# Binder notes: a three-helix minibinder on the helical face of VapC

The target is Ribonuclease VapC from a Gammaproteobacteria bacterium, or possibly one domain of it. VapC proteins are the toxin half of a bacterial toxin-antitoxin pair.

Target sequence: MAPIGVPVEASLAIANRRSDGNSVANLLVDTGFLVALYRRNDELHQSALRFLQGNREGLITVAPVIVEACHFLAIEARMHLLQWITREGLTVFEIPQAVYSKLAALMEKYRNLDCDLADVALLWLAAESRQRRILTVDERDFSTYRLPDRKRLELVEWMSADGSGERR

The site is mostly helical. Target residues L37, L49 and L52 offer greasy surface, Y38 and W84 add aromatic rings, and R40, R50, R56 and R87 bring positive charge. Loop residues I4, R40, N41, N55 and R56 lie at its edges.

The binder is an 80-residue minibinder.

Starting design: PDWALFSFPERIQLVTRYIEYFQERGGLSPELRALIEDAEEALSEILSGDDDDDDGDATEAREKRALVSLLDRFEREAQQ

The two are predicted to dock like this:
Amino acid sequence: MAPIGVPVEASLAIANRRSDGNSVANLLVDTGFLVALYRRNDELHQSALRFLQGNREGLITVAPVIVEACHFLAIEARMHLLQWITREGLTVFEIPQAVYSKLAALMEKYRNLDCDLADVALLWLAAESRQRRILTVDERDFSTYRLPDRKRLELVEWMSADGSGERR
Amino acid sequence: PDWALFSFPERIQLVTRYIEYFQERGGLSPELRALIEDAEEALSEILSGDDDDDDGDATEAREKRALVSLLDRFEREAQQ
């Protein structure tokens, strides 16, 4: 049951809060989703807004994704994104120093996709957090990546133009 | 709360959560029911995204103010 009746900031943060990482499912988020959400003229802006409105799951990502998103956003949108992170609307993980050798190996494995640091860092986070569901605009590339247990990432539907298209 | 600190996506989420909160609570006065209806209409227009004018800046500014107005009204109701 949603905790309402308190200051609005607390209500939103509570709705997006993870419960120590074992009872609330989390969705991985790539750059394209964040840009769609925060850039008004993005072709997928309305789709991102509709998804966020209905979403009750936690959103997680990695610091390189935030850096990349900011390159595509105007200064006002950047400030709003950072404040949203501060209010825990999006949880951002840092990449430990020891992990970079694994990221380099992932880039080599997937060099044919010309993947970026953000892509391989998201693959690392998926494995580390045991989360496989992702919000991305890059369906082709993320359909290709495999987790250490050889499972695929699960691409969450959010880009539909007909706000009524849902699986039954 | 300083609504200028909240992004457009966040304001949409907050209005949605207020609607859900009051509907779940029940005991809706006519005034609160009208507020929920106003909020649902505003969200429907924003999320439809169709036919929006050639001047997206003017539309967005109006929508941002509408969401702030709704949030102020909801906050007052929640403090009762």

In the starting model, helix 1 and the loop before it do most of the work. The binder's E10 forms a salt bridge with the target's R87, E20 pairs with R56, and E60 on helix 3 pairs with R40. Structures and rankings alike are computed here; nothing was measured in a laboratory.

## The start of helix 1 and the end of helix 2

Trial 1 combined A4E, P9T, I46V and E60Q. The set ranked lower than the starting design, a predicted loss. P9, at the start of helix 1, had rested against the target's L37, Y38 and L49; T9 kept the first two and exchanged L49 for L52. The neighboring S7 lost its hydrogen bond to Y38. Q60 still touched R40 but, being uncharged, could not keep the salt bridge. That may have contributed, though the four mutations cannot be separated. The starting design remained the working design.

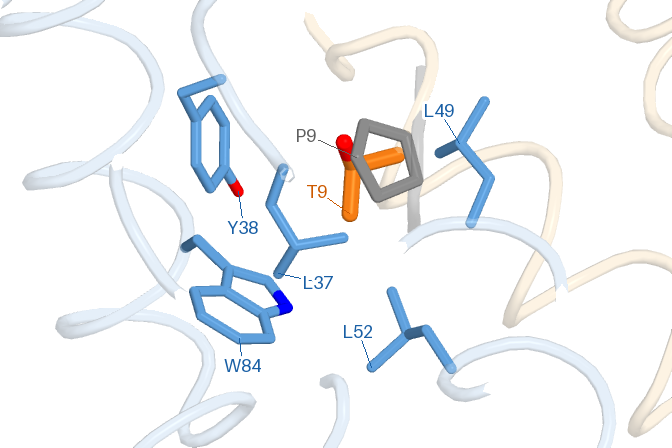
P9T with target residues L37, Y38, L49, L52 and W84; the old side chain is gray, the new one orange and the target's residues blue. Only one of the repeated predictions is pictured each time, with dashes for its possible hydrogen bonds; the text counts only contacts that most of the models share.

Trial 2 made one mutation, I46P, near the end of helix 2. It was inferior by the score, and the working design stood. I46 had only grazed the target's Q46, but the binder moved in the new model, and the adjacent L47 lost its contacts with L49 and R50, including a backbone hydrogen bond to R50. Proline fits poorly within a helix, so a disturbed helix end is a plausible cause.

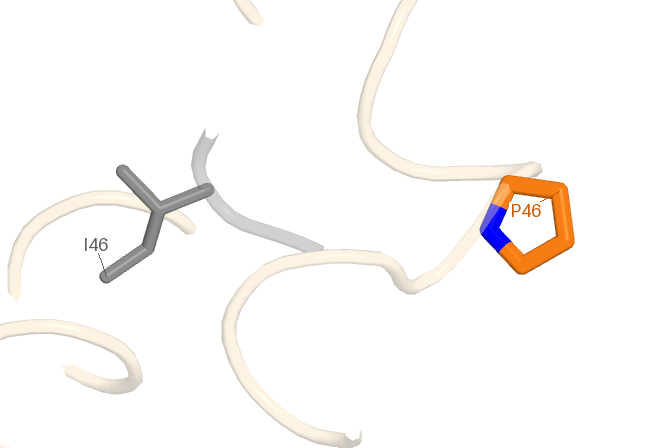
I46P, with the old binder laid onto the new pose and no target residue close enough to be drawn.

Trial 3 tested E24A on helix 1. The score hardly moved, and the mutation was not carried forward. Neither side chain had a lasting contact with the target, which fits the neutral result.

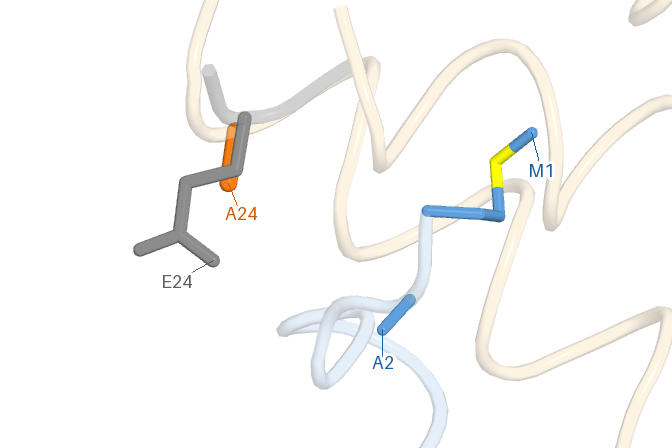
E24A, with target residues M1 and A2 drawn.

## Along helix 1

Trial 4 brought together S7N, E10D, I12V and R17W. The prediction was a large loss, and the model no longer placed the binder reliably, so there are no new contacts to compare. In the working design, S7 hydrogen-bonded to Y38, E10 paired with R87, I12 sat against L49 and Q53, and R17 lay by A15 and R56 while its side chain bonded to the backbone of Q53 and N55. Aspartate keeps the charge of E10 but is shorter, so it may reach R87 less well. No single mutation can be blamed.

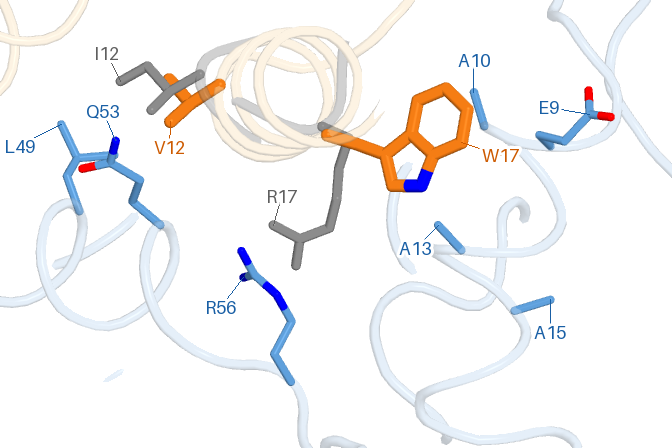
R17W and I12V, with target residues E9, A10, A13, A15, L49, Q53 and R56 drawn.

Trial 5 joined L5E, Q13F, R17I and A78K. It too ranked far lower, again without a dependable placement, and the working design was unchanged. L5 had offered a backbone hydrogen bond to R87, while Q13 and A78 made only light contacts, Q13 with L52, N55 and W84 and A78 with G5. Isoleucine at 17 cannot replace the side-chain hydrogen bonds of R17, a possible part of the loss, but the group hides each mutation's share.

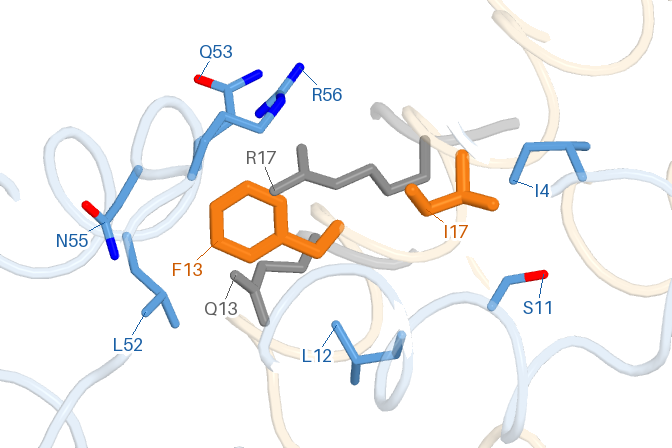
R17I and Q13F laid onto the earlier design's pose, with target residues I4, S11, L12, L52, Q53, N55 and R56 drawn.

## The outer side of helix 1 and the R40 corner

Trial 6 combined Y18F, G56L, E60D and A66E. This set was superior by the score, a predicted gain, and became the working design. On helix 1, Y18 had leaned on V8; F18 instead met S11 and I14. At the start of helix 3, G56 had touched nothing, whereas L56 lay against R40 and N41. D60 kept the salt bridge with R40, and position 66 stayed clear of the target. The added greasy contact from L56 may have helped, but the trial does not isolate it.

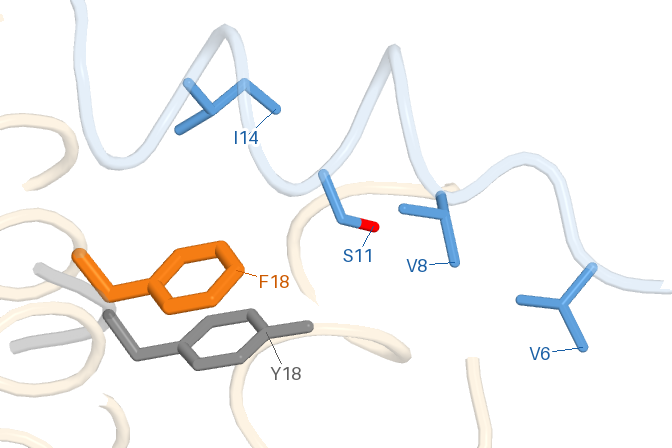
Y18F, with target residues V6, V8, S11 and I14 drawn.

Trial 7 applied L5R, P9D, L14Y and E75K. The outcome was a large predicted loss with no trustworthy placement, so the trial 6 design stayed. Before the change, L5 lightly met R87, P9 covered L37, Y38 and L49, L14 touched L12 and A15, and E75 grazed S11. An arginine at 5 would put positive charge near R87, where repulsion is likely, yet the other three mutations could matter as much.

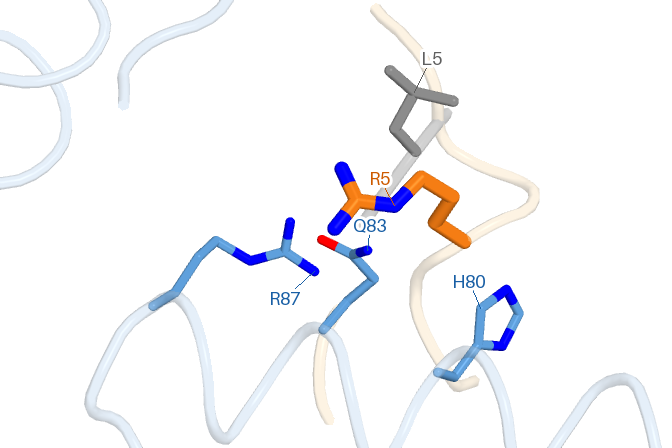
L5R laid onto the earlier design's pose, with target residues H80, Q83 and R87 drawn.

Trial 8 was L14A alone. It ranked about level with the working design and was not adopted. The smaller alanine gave up contact with L12 and A15. Around R40, the binder's D57 gained a salt bridge as E63 lost one, while F8 and L56 moved off that arginine. The loss of L14's contacts apparently cost little, perhaps because they contributed little to begin with.

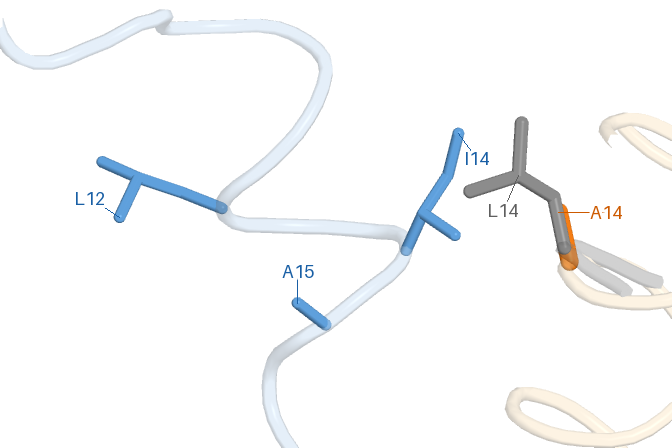
L14A, with target residues L12, I14 and A15 drawn.

## The E10 contact and the turn after helix 2

Trial 9 put P1I, E10F, F18Q and S48Y together. By the score it was far inferior, and the working design held. The binder shifted in the model. I1 lost P1's contact with V8, and F10 still covered W84 and R87 but had no charge for the salt bridge. Q18 gained a side-chain hydrogen bond to the backbone of I4, and Y48 lay against R50. R17 lost its contact with A15 and its bond to the backbone of Q53. Losing the charge at 10 is one likely factor among several.

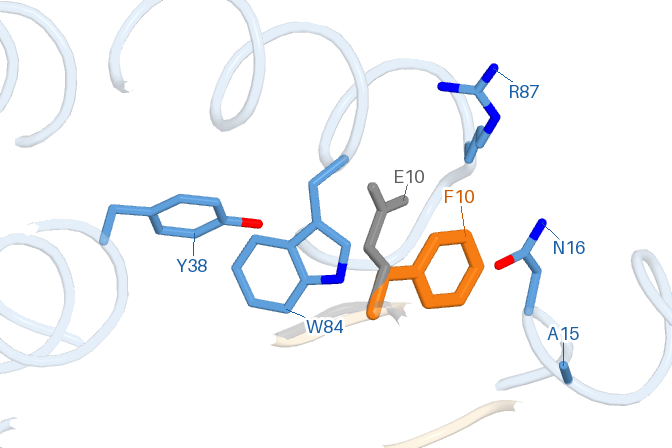
E10F, with target residues A15, N16, Y38, W84 and R87 drawn.

Trial 10 changed only S48, at the end of helix 2, to asparagine: S48N. It ranked higher, a predicted gain, and became the working design. Both side chains met Q46 and R50 only lightly. The next residue, G49, gained a backbone hydrogen bond to Q46, while F8 lost its contact with R40. The new bond may help, but it also appeared in trial 9, so it does not secure a good ranking by itself.

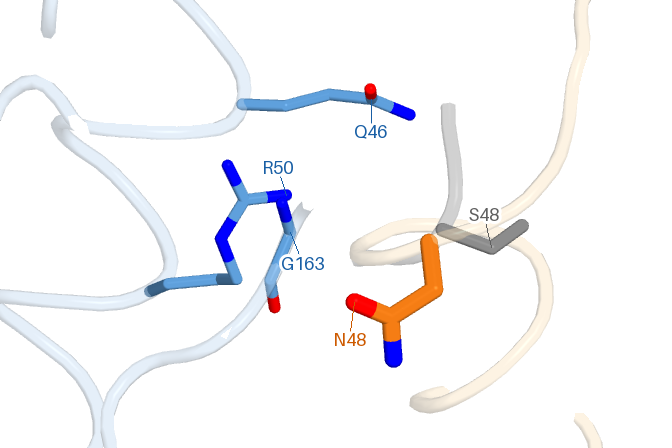
S48N, with target residues Q46, R50 and G163 drawn.

Trial 11 returned to helix 1 with E10L alone. The predicted loss was large, and the mutation was dropped. L10 still lay against W84 and R87, but the salt bridge was gone, the binder had moved, and L56 no longer reached N41. Leucine matches the greasy part of the contact but not R87's charge, the likeliest reason for the fall.

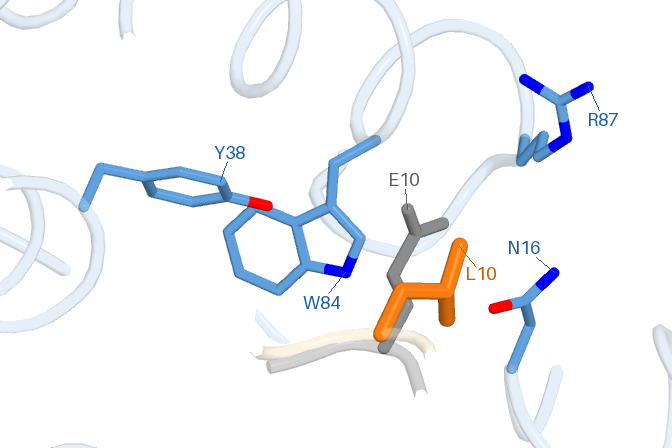
E10L, with target residues N16, Y38, W84 and R87 drawn.

## Helix 3 and the L49 contact

Trial 12 was L56I, at the start of helix 3. It brought no clear change in rank, and L56 was retained. I56 kept the contact with R40 but not the one with N41. The two side chains are similar in size and greasiness, which fits the even result.

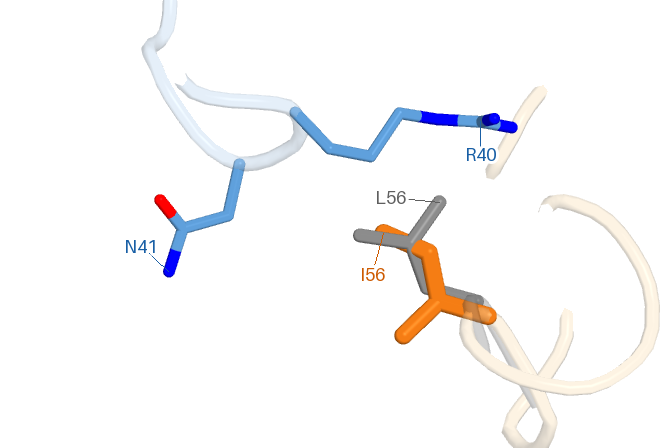
L56I, with target residues R40 and N41 drawn.

Trial 13 placed a larger side chain near the end of helix 3 with A78L. The score was essentially level, so the working design did not change. Neither residue held a lasting contact with the target, which leaves little reason to expect a difference.

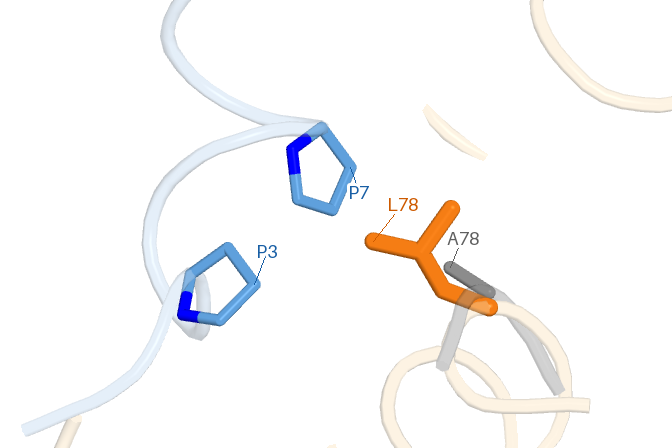
A78L, with the old binder laid onto the new pose and target residues P3 and P7 drawn.

Trial 14 was F8L, near the start of helix 1. It was superior by the score and became the working design. F8 had rested against L49; L8 made only light contact with H45 and L49. The contacts do not explain this predicted gain.

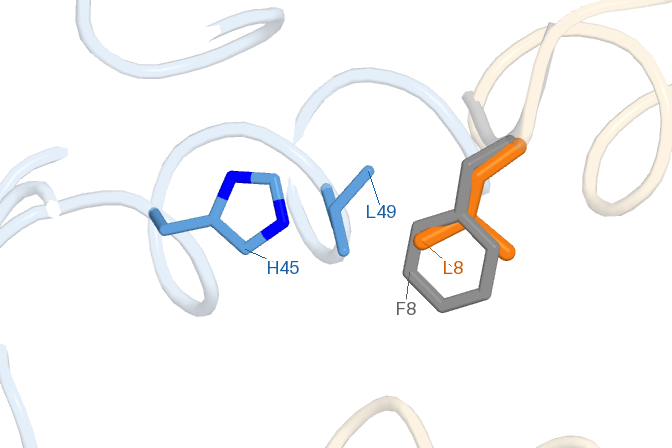
F8L, with target residues H45 and L49 drawn.

Trial 15 tried K64R on helix 3. It scored about the same and was not kept. Both side chains are positively charged, and neither made a lasting contact with the target.

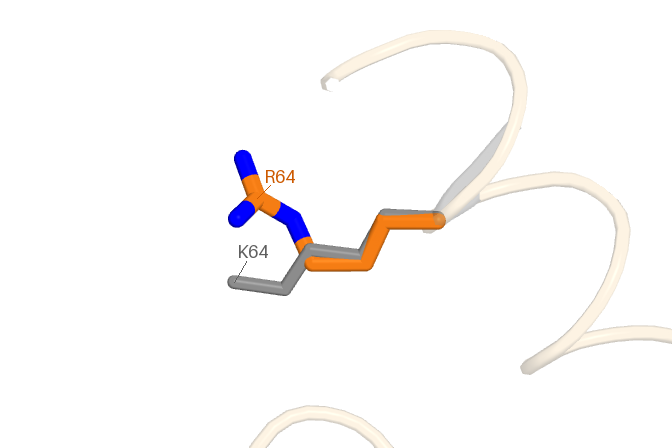
K64R, with the old binder laid onto the new pose and no target residue close enough to be drawn.

Trial 16 grouped P9G, E10R, Y21F and L56T. It ranked far lower, with no reliable placement, and the trial 14 design stood. P9 had covered L37, Y38 and L49, E10 had paired with R87, and L56 had rested on R40; Y21 had no lasting contact. E10R reverses the charge facing R87, so repulsion is a plausible contributor, though not one this group can isolate.

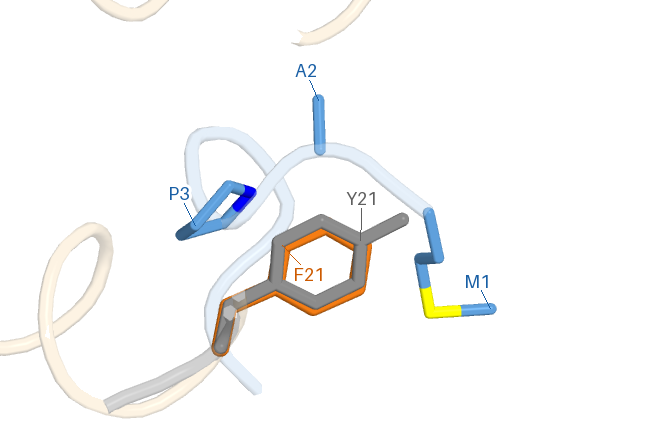
Y21F laid onto the earlier design's pose, with target residues M1, A2 and P3 drawn.

## The final design

The best design overall was therefore the one from trial 14. It carries F8L, Y18F, S48N, G56L, E60D and A66E, and by the score it is far superior to the start.

Final design: PDWALFSLPERIQLVTRFIEYFQERGGLSPELRALIEDAEEALSEILNGDDDDDDLDATDAREKRELVSLLDRFEREAQQ

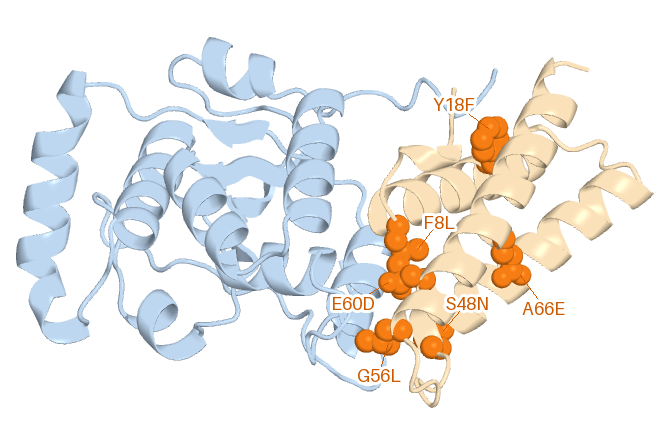
The whole final complex, with the target pale blue, the binder pale orange and the side chains that differ from the start as orange spheres.

## What this target wants from a binder

The predictions favor a negatively charged glutamate at binder position 10, where it meets the target's W84 and R87. Leucine alone brought a large predicted loss, and aspartate, phenylalanine and arginine each sat in groups that fell just as far. Greasy contact there did not make up for the missing charge.

An acid at 60 also looks favorable opposite R40: aspartate was in a gaining group, uncharged glutamine in a losing one. Beside it, position 56 suits a greasy side chain, with leucine and isoleucine about equal; threonine appeared only in a failed group.

At the start of helix 1, proline at 9 covers L37, Y38 and L49. Threonine, aspartate and glycine there all came in groups that lost, so keeping proline is sensible but not proven. The same caution applies to S7, which bonds to Y38, and to R17, whose replacements were never tested alone. At 8, leucine is favored over phenylalanine, for reasons the contacts leave open.

At the end of helix 2, the predictions favor asparagine at 48 and warn against proline at 46, which cost L47 its contacts with L49 and R50. Positions 24, 64 and 78, away from the target, tolerated their single mutations and offer little to gain. What to avoid above all is removing the negative charge that faces R87.